Sequence changes in an antibody Fv directed at a peptidylprolyl isomerase

The target is the peptidylprolyl isomerase of a candidate division KSB1 bacterium: MKPEADHIEVQHILIGFYGSLPGQSLNRPQSEAEALAKQVFEQAQQGADFDALVRQYSNDAYPGRYKLANAGVATTEGEYDRRMMVTGFGDVAFQLEVGEIGMAAYDPEKSKYGWHIIKRLQ

The starting Fv, numbered sequentially along each chain, is: VH: EVQLVESGGGLVQPGGSLRLSCAASGFTLSEYYMHWVRQAPGKGLEWVAEFQSGKDKSYYADSVKGRFTISADTSKNTAYLQMNSLRAEDTAVYYCARLHSLKVLFDPDYFEVYWGQGTLVTVSS VL: DIQMTQSPSSLSASVGDRVTITCRASQSIFKWLAWYQQKPGKAPKLLIYSASSLQSGVPSRFSGSRSGTDFTLTISSLQPEDFATYYCQQLFDNPRTFGQGTKVEIK

Co-folded model of the target and the binder:
Amino acid sequence: MKPEADHIEVQHILIGFYGSLPGQSLNRPQSEAEALAKQVFEQAQQGADFDALVRQYSNDAYPGRYKLANAGVATTEGEYDRRMMVTGFGDVAFQLEVGEIGMAAYDPEKSKYGWHIIKRLQ
Amino acid sequence: EVQLVESGGGLVQPGGSLRLSCAASGFTLSEYYMHWVRQAPGKGLEWVAEFQSGKDKSYYADSVKGRFTISADTSKNTAYLQMNSLRAEDTAVYYCARLHSLKVLFDPDYFEVYWGQGTLVTVSS
Amino acid sequence: DIQMTQSPSSLSASVGDRVTITCRASQSIFKWLAWYQQKPGKAPKLLIYSASSLQSGVPSRFSGSRSGTDFTLTISSLQPEDFATYYCQQLFDNPRTFGQGTKVEIK
């Protein structure tokens, strides 16, 4: 288990499903979202252009880049407190090395919107 | 502190035009779903329009489609509702509202909604 | 369009009463429903989001629940400041339709 940084910057791809997002009527069922997330995660790990994958697949707004301060760390302008984020996202993001790609799988309590494929940028 | 201030309401004749402004402070307007909601005197709330500036998309209620245009100027952190071909039934208090973030990363348990105080539009001869 | 059928349209109650207001959606909206309180001459105020989550600063006597497409706002012990009109709004899809409202009046 690695010590977590106080501040990180990440980019992510959100893969949602029917009913998982407010204000978006997605047609794909949960099982298809899982399959798609695994395919996109594999492409990202094999070195595909991550920014292009965000544009192509993400149900979050492009560019999906977030500056985060860890729990208990004061935020600066443009940063979000980790504790306000989807829990599963933060748990993966703060364990990544710079340049590393991870995935927070859908969980009805910890990752409520779907699958997050996360690249640590800084 | 988050604030929304509507302006531009007033008296206008049927068939006329009016532009409402919603000046936002304390947050970046393009990061949120921005809505216009109206309430006719003595009536309930009616959703009018939504702008998703991060996705460059807008949506309108059937009652205003083709007559109203929602837009934003992100450099001024301000949303607009252009209202054309106004009718008596458009008479209402118009609210702008910031609902939830376009950024689908925030835990829904930290959902916050802010409303402006409204601006009255009266369409009358 | 998703229709939100809110009931009752009005009710009379006394301070201390338990008050229940319902909204029914014409199709599944999952948990994407908000409840608002509005007092005369004021903008609406968010009470409950995501069907059952209490907004910060809202008294714990307010609660929301969901059973399928049926949603309920409950005030466990009505207080003088709770006499107002209440609205539900679905936030699942456009248009983001409101219920017709429920006016809660002094008995």

Nothing here has been assayed, and all structures and effects on binding are a model's predictions.

With heavy F106P, heavy Y110A and light F30I in place, predicted binding is weaker than for the starting design, which remains the incumbent. Heavy P106 still packs against target Y80 and M85 but loses the backbone hydrogen bond to target Y113, and its CDR-H3 neighbours lose theirs to target V86 and M84. Heavy A110 leaves target M84, and light I30 only grazes target G19. Proline may distort the loop, although three aromatic rings disappear together.

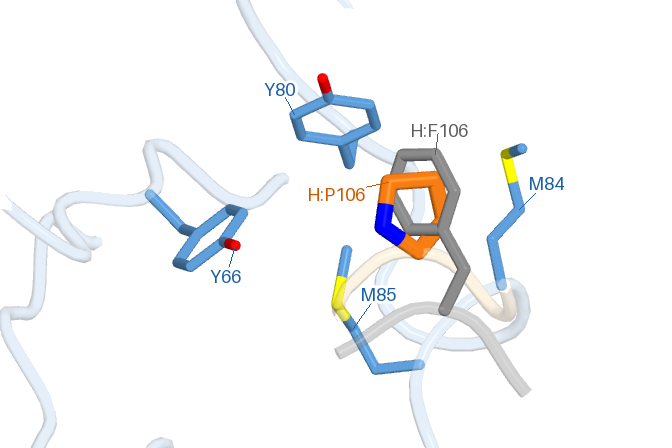
Heavy F106P beside target Y66, Y80, M84 and M85, with the old side chain gray, the new one orange and target residues blue. These views use one predicted model apiece and draw its polar contacts as dashes; the discussion ignores those that don't recur across predictions.

Heavy E31D, heavy Y110R and light F30L probably cost affinity, according to the model. The original residues hydrogen-bond to target Y80, pack against M84, and cover Y18 and G19, respectively. The variant cannot be placed reliably, so the cause is unresolved.

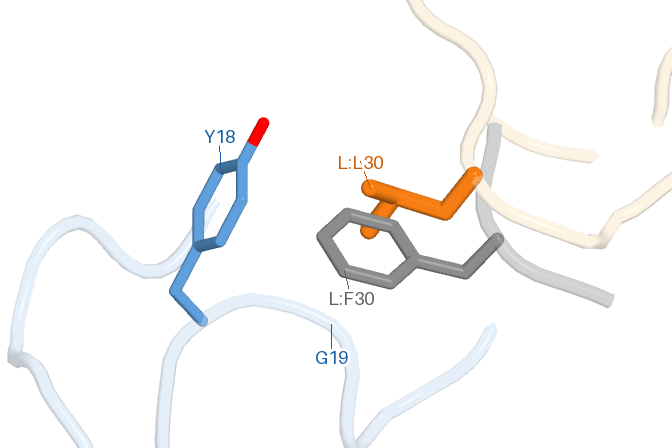
Light F30L beside target Y18 and G19.

When heavy F106Y is introduced, predicted binding improves, and the variant becomes the incumbent. Tyrosine stays against target Y80 but gives up M85 and the backbone bond to Y113, while heavy Y110 loses its packing against target M84. Heavy L105, however, gains target H12 and V86, so the benefit may come from better seating of this neighbour.

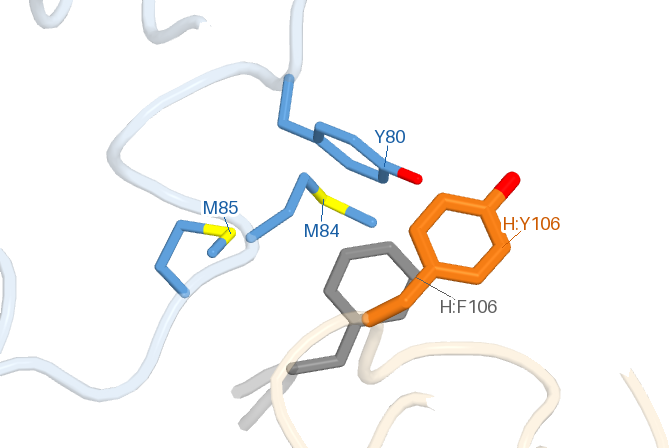
Heavy F106Y beside target Y80, M84 and M85.

With heavy Q52R and L105F in place, modelled binding is about the same, and the incumbent stays. Heavy Q52 only brushes target G23, and arginine finds no stable partner. Heavy F105 keeps leucine's contacts with target H12, Y66, M85 and F89, though not V86, suggesting that this largely hydrophobic pocket accepts either residue.

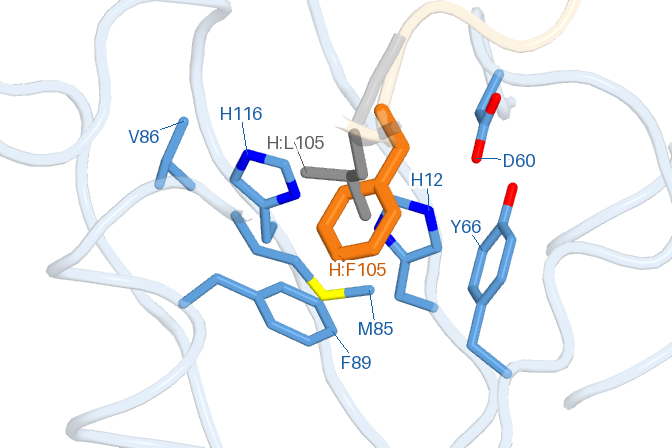
Heavy L105F among target H12, Y66, M85, V86 and F89.

The prediction for heavy K103L is a probable loss of affinity. Lysine hydrogen-bonds to target Y80 in the incumbent, which a leucine side chain cannot do, and leucine lies against target P22 instead. Heavy V104 loses target L21 and heavy L105 loses target H12 and V86, suggesting a less well seated loop tip.

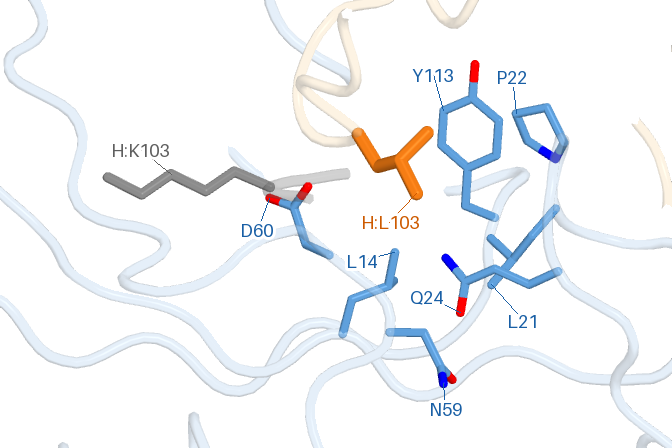
Heavy K103L near target L21, P22 and Y113, with the old binder superposed on the new pose.

Introducing heavy Y106E and light F92H weakens computed binding. Heavy 106 exchanges ring packing against target Y80 for backbone bonds to M84 and K112. Light 92 moves from target Y18, G19 and G23 to Q24 and S25, and the pose shifts. The new hydrogen bonds apparently do not repay the lost aromatic packing, though the changes are not separated.

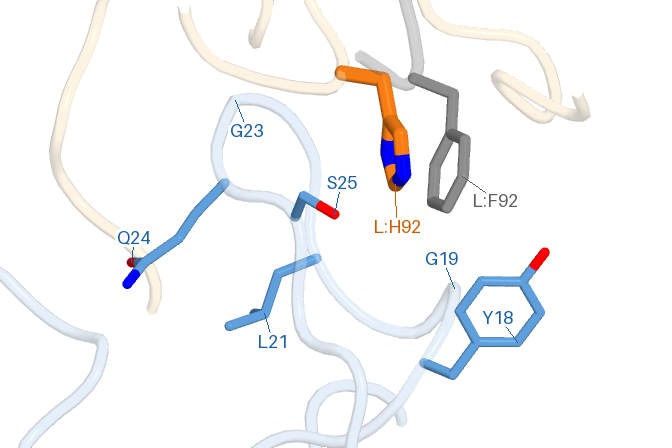
Light F92H near target Y18, G19, G23, Q24 and S25.

With light W32V in place, predicted binding is far weaker than for the incumbent. Tryptophan covers target L21 and P22 and hydrogen-bonds to the backbone of G19. No reliable pose emerges for the variant, but valine has neither the broad ring nor its NH donor, which plausibly explains the loss.

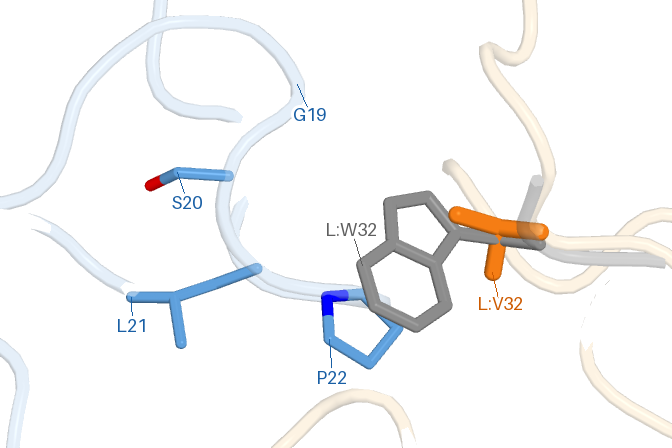
Light W32V beside target G19, S20, L21 and P22, with the variant superposed on the earlier pose.

Heavy L102Y, heavy Y110I and light F30Y are expected to lower affinity. In the incumbent, heavy L102 grazes target D60 and A61, heavy Y110 grazes target Y113, and light F30 rests on target Y18 and G19. The variant's placement is too uncertain for contacts to explain the result.

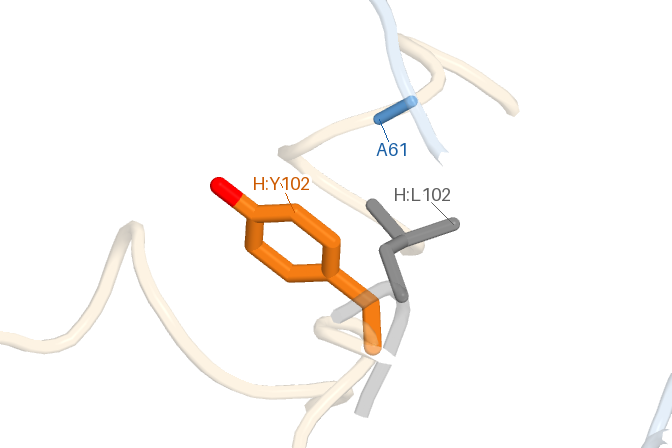
Heavy L102Y beside target A61.

When heavy K103Q and light F92Y are introduced, modelled binding weakens. Glutamine loses lysine's hydrogen bond to target Y80 and gains no lasting contact. Light Y92 keeps target G19 but trades Y18 for S25, its backbone bonding moving from target G23 to Q24 and S25. Histidine moves similarly, hinting that a more polar ring favors a different register, although either change could cause the loss.

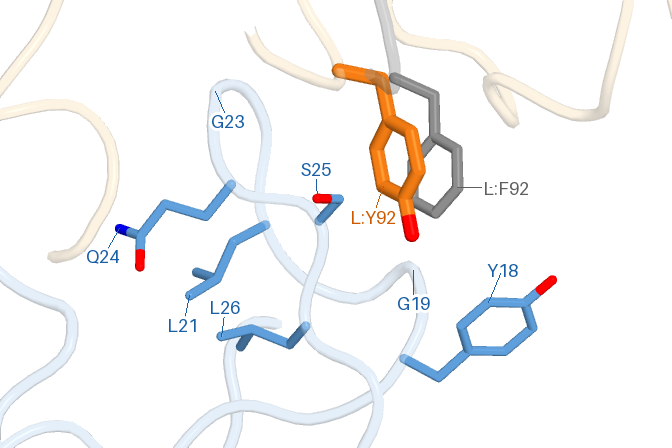
Light F92Y near target Y18, G19, G23, Q24 and S25.

With heavy D107A and P108E in place, predicted binding is far stronger, and both changes enter the incumbent. Heavy D107 only skims target M84 and Y113, whereas A107 makes backbone hydrogen bonds to target M84 and K112. Heavy 108 has only marginal contacts before and after. In CDR-H2, heavy Q52 now engages target A61 and Y62, while heavy K103 and V104 lose their hydrogen bonds to target Y80 and D60, respectively. Removing a carboxylate and a proline's constraint may let CDR-H3 settle differently, but neither change can be credited alone.

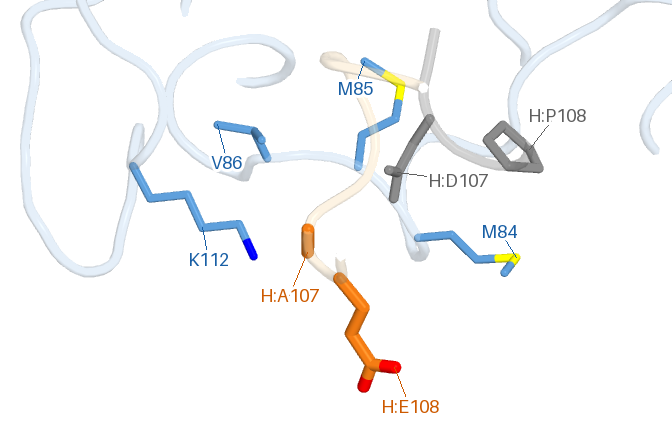
Heavy D107A and P108E near target M84, M85, V86 and K112, with the old binder superposed on the new pose.

For heavy K57E, K103L and L105F, the model indicates a probable gain in affinity, and all three are carried forward. Heavy 57 has no stable target contact as either residue. Heavy L103 packs against target Y80, which lysine now only grazes, and heavy F105 adds target M85 to its contacts with Y66, Y80, V86 and F89. K103L, unfavorable earlier, may be acceptable because there is no longer a lysine hydrogen bond to lose. The individual contributions are unknown.

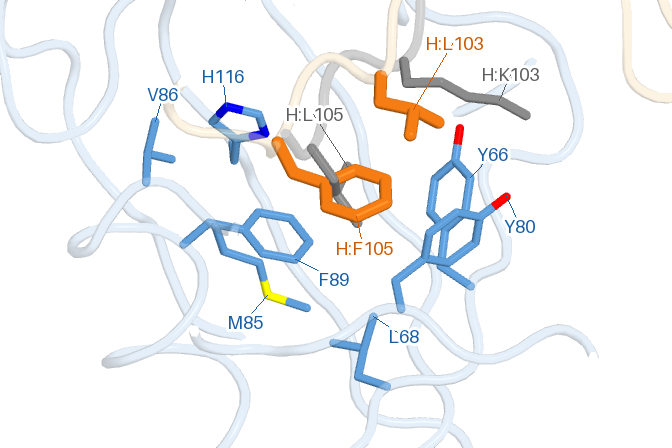
Heavy L105F and K103L among target Y66, Y80, M85, V86 and F89.

Introducing heavy F105L, Y106V and A107D greatly weakens predicted binding. Heavy 105 loses target Y66, Y80 and F89 and its backbone bond to V86. Heavy V106 leaves target Y80 and M85 and takes over the backbone bond to M84, while heavy D107 merely brushes target K112. The loop appears to slip from the pocket. Since leucine occupies that pocket in earlier designs, F105L alone is unlikely to explain this.

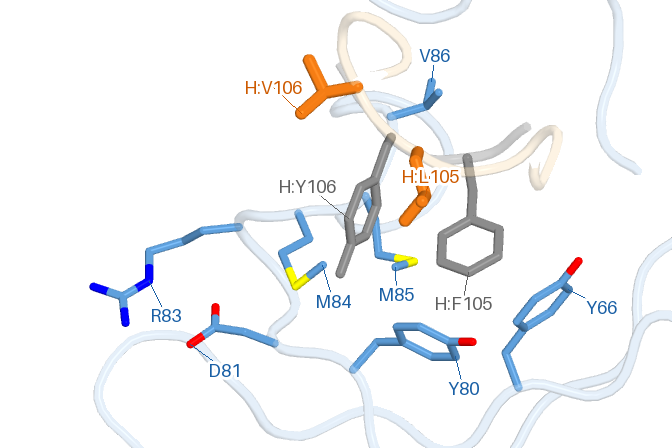
Heavy F105L and Y106V near target Y66, Y80, M84, M85 and V86.

With heavy L99S in place, computed binding is far weaker than for the incumbent. Neither residue contacts the target consistently, yet heavy Y33, Q52 and A107 lose packing against target A61, Y62 and V86, respectively. The effect is presumably indirect, with leucine supporting the base of CDR-H3 in a way that a small polar serine cannot.

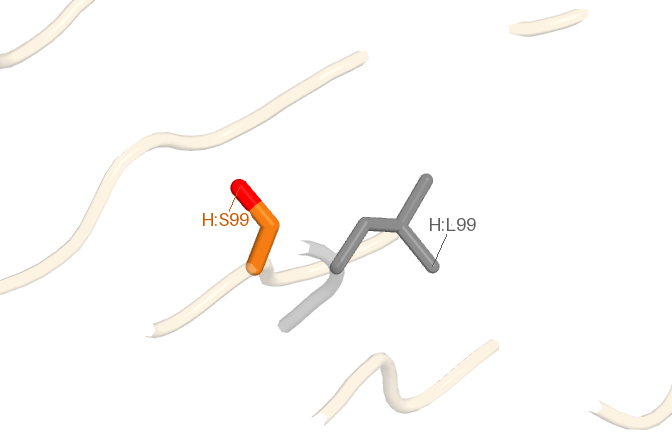
Heavy L99S, with no target residue near enough to be drawn.

Heavy L29I and Q52R probably reduce affinity, by the model's estimate. Heavy 29 has no lasting target contact in either form. Heavy Q52 packs against target A61 and Y62 and hydrogen-bonds to the Y62 backbone, all of which arginine trades for a bond to the backbone of target G23. Q52R may matter more now than in the earlier neutral variant, where glutamine has little to lose.

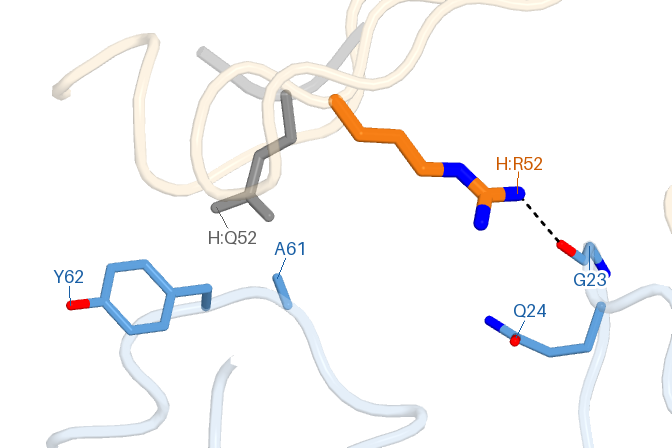
Heavy Q52R among target G23, Q24, A61 and Y62.

When heavy E31D and Q52R are introduced, predicted binding is greatly weakened. Arginine again leaves target A61 and Y62 for G23, and heavy Y33 swaps packing against target A61 for a hydrogen bond to Q24. Heavy 31 only skirts the target around A61 and P63 as either acid. Withdrawal from this target loop is a plausible cause, though the contacts do not fully explain the size of the loss.

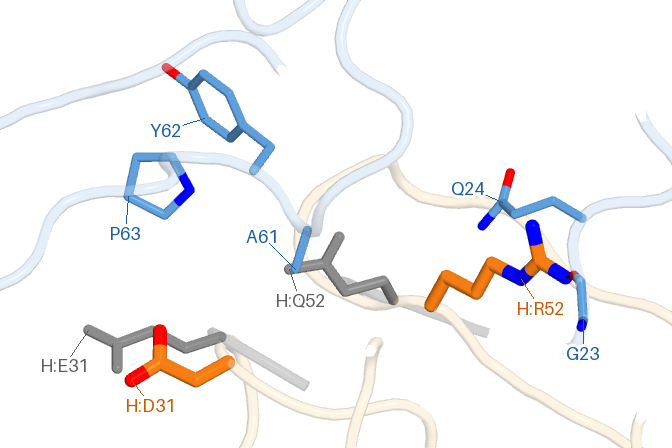
Heavy Q52R and E31D near target G23, Q24, A61, Y62 and P63.

With heavy E31N and Y106W in place, modelled binding is far weaker than for the incumbent. Heavy 31 stays peripheral. Heavy W106 keeps target M84 but loses Y80 and M85, and heavy Q52, L102 and F105 lose packing against target Y62, Y113 and Y80, respectively. The indole may be too bulky here, although its effect is not isolated.

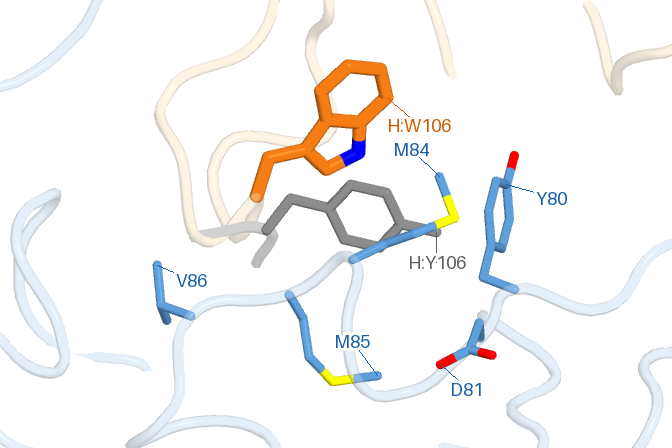
Heavy Y106W beside target Y80, D81, M84, M85 and V86.

The best design carries heavy K57E, K103L, L105F, F106Y, D107A and P108E. It is predicted to bind far better than the starting design, with a confidently modelled interface, and its sequence is: VH: EVQLVESGGGLVQPGGSLRLSCAASGFTLSEYYMHWVRQAPGKGLEWVAEFQSGKDESYYADSVKGRFTISADTSKNTAYLQMNSLRAEDTAVYYCARLHSLLVFYAEDYFEVYWGQGTLVTVSS VL: DIQMTQSPSSLSASVGDRVTITCRASQSIFKWLAWYQQKPGKAPKLLIYSASSLQSGVPSRFSGSRSGTDFTLTISSLQPEDFATYYCQQLFDNPRTFGQGTKVEIK

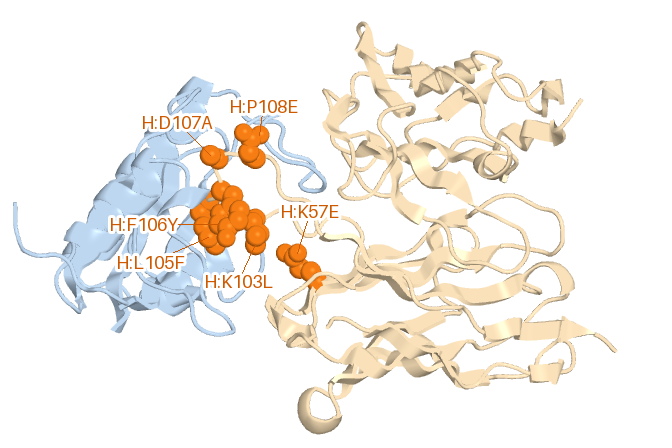
The final complex, with the target pale blue, the binder pale orange and side chains that differ from the start as orange spheres.

The predictions favor a hydrophobic CDR-H3 tip held by backbone hydrogen bonds. Heavy 105 suits phenylalanine or leucine in the pocket of target Y66, M85 and F89, and heavy 106 suits tyrosine against target Y80; variants with proline, glutamate, valine or tryptophan there all fare worse, though always alongside other changes. Heavy A107 with E108 is favored, with the alanine backbone bonding to target M84 and K112, and heavy D109 supplies a salt bridge to target K112. Heavy 103 depends on context, suiting lysine while it bonds to target Y80 and accepting leucine in the later pose.

Around this core, the predictions favor glutamine at heavy 52 against target A61 and Y62, tryptophan at light 32 over target L21 and P22, and, less certainly, phenylalanines at light 30 and 92 over target Y18 and G19. They argue against shrinking light W32, placing arginine at heavy 52 once glutamine is engaged, and putting a small polar residue in place of heavy L99, which matters despite having no steady contact with the target.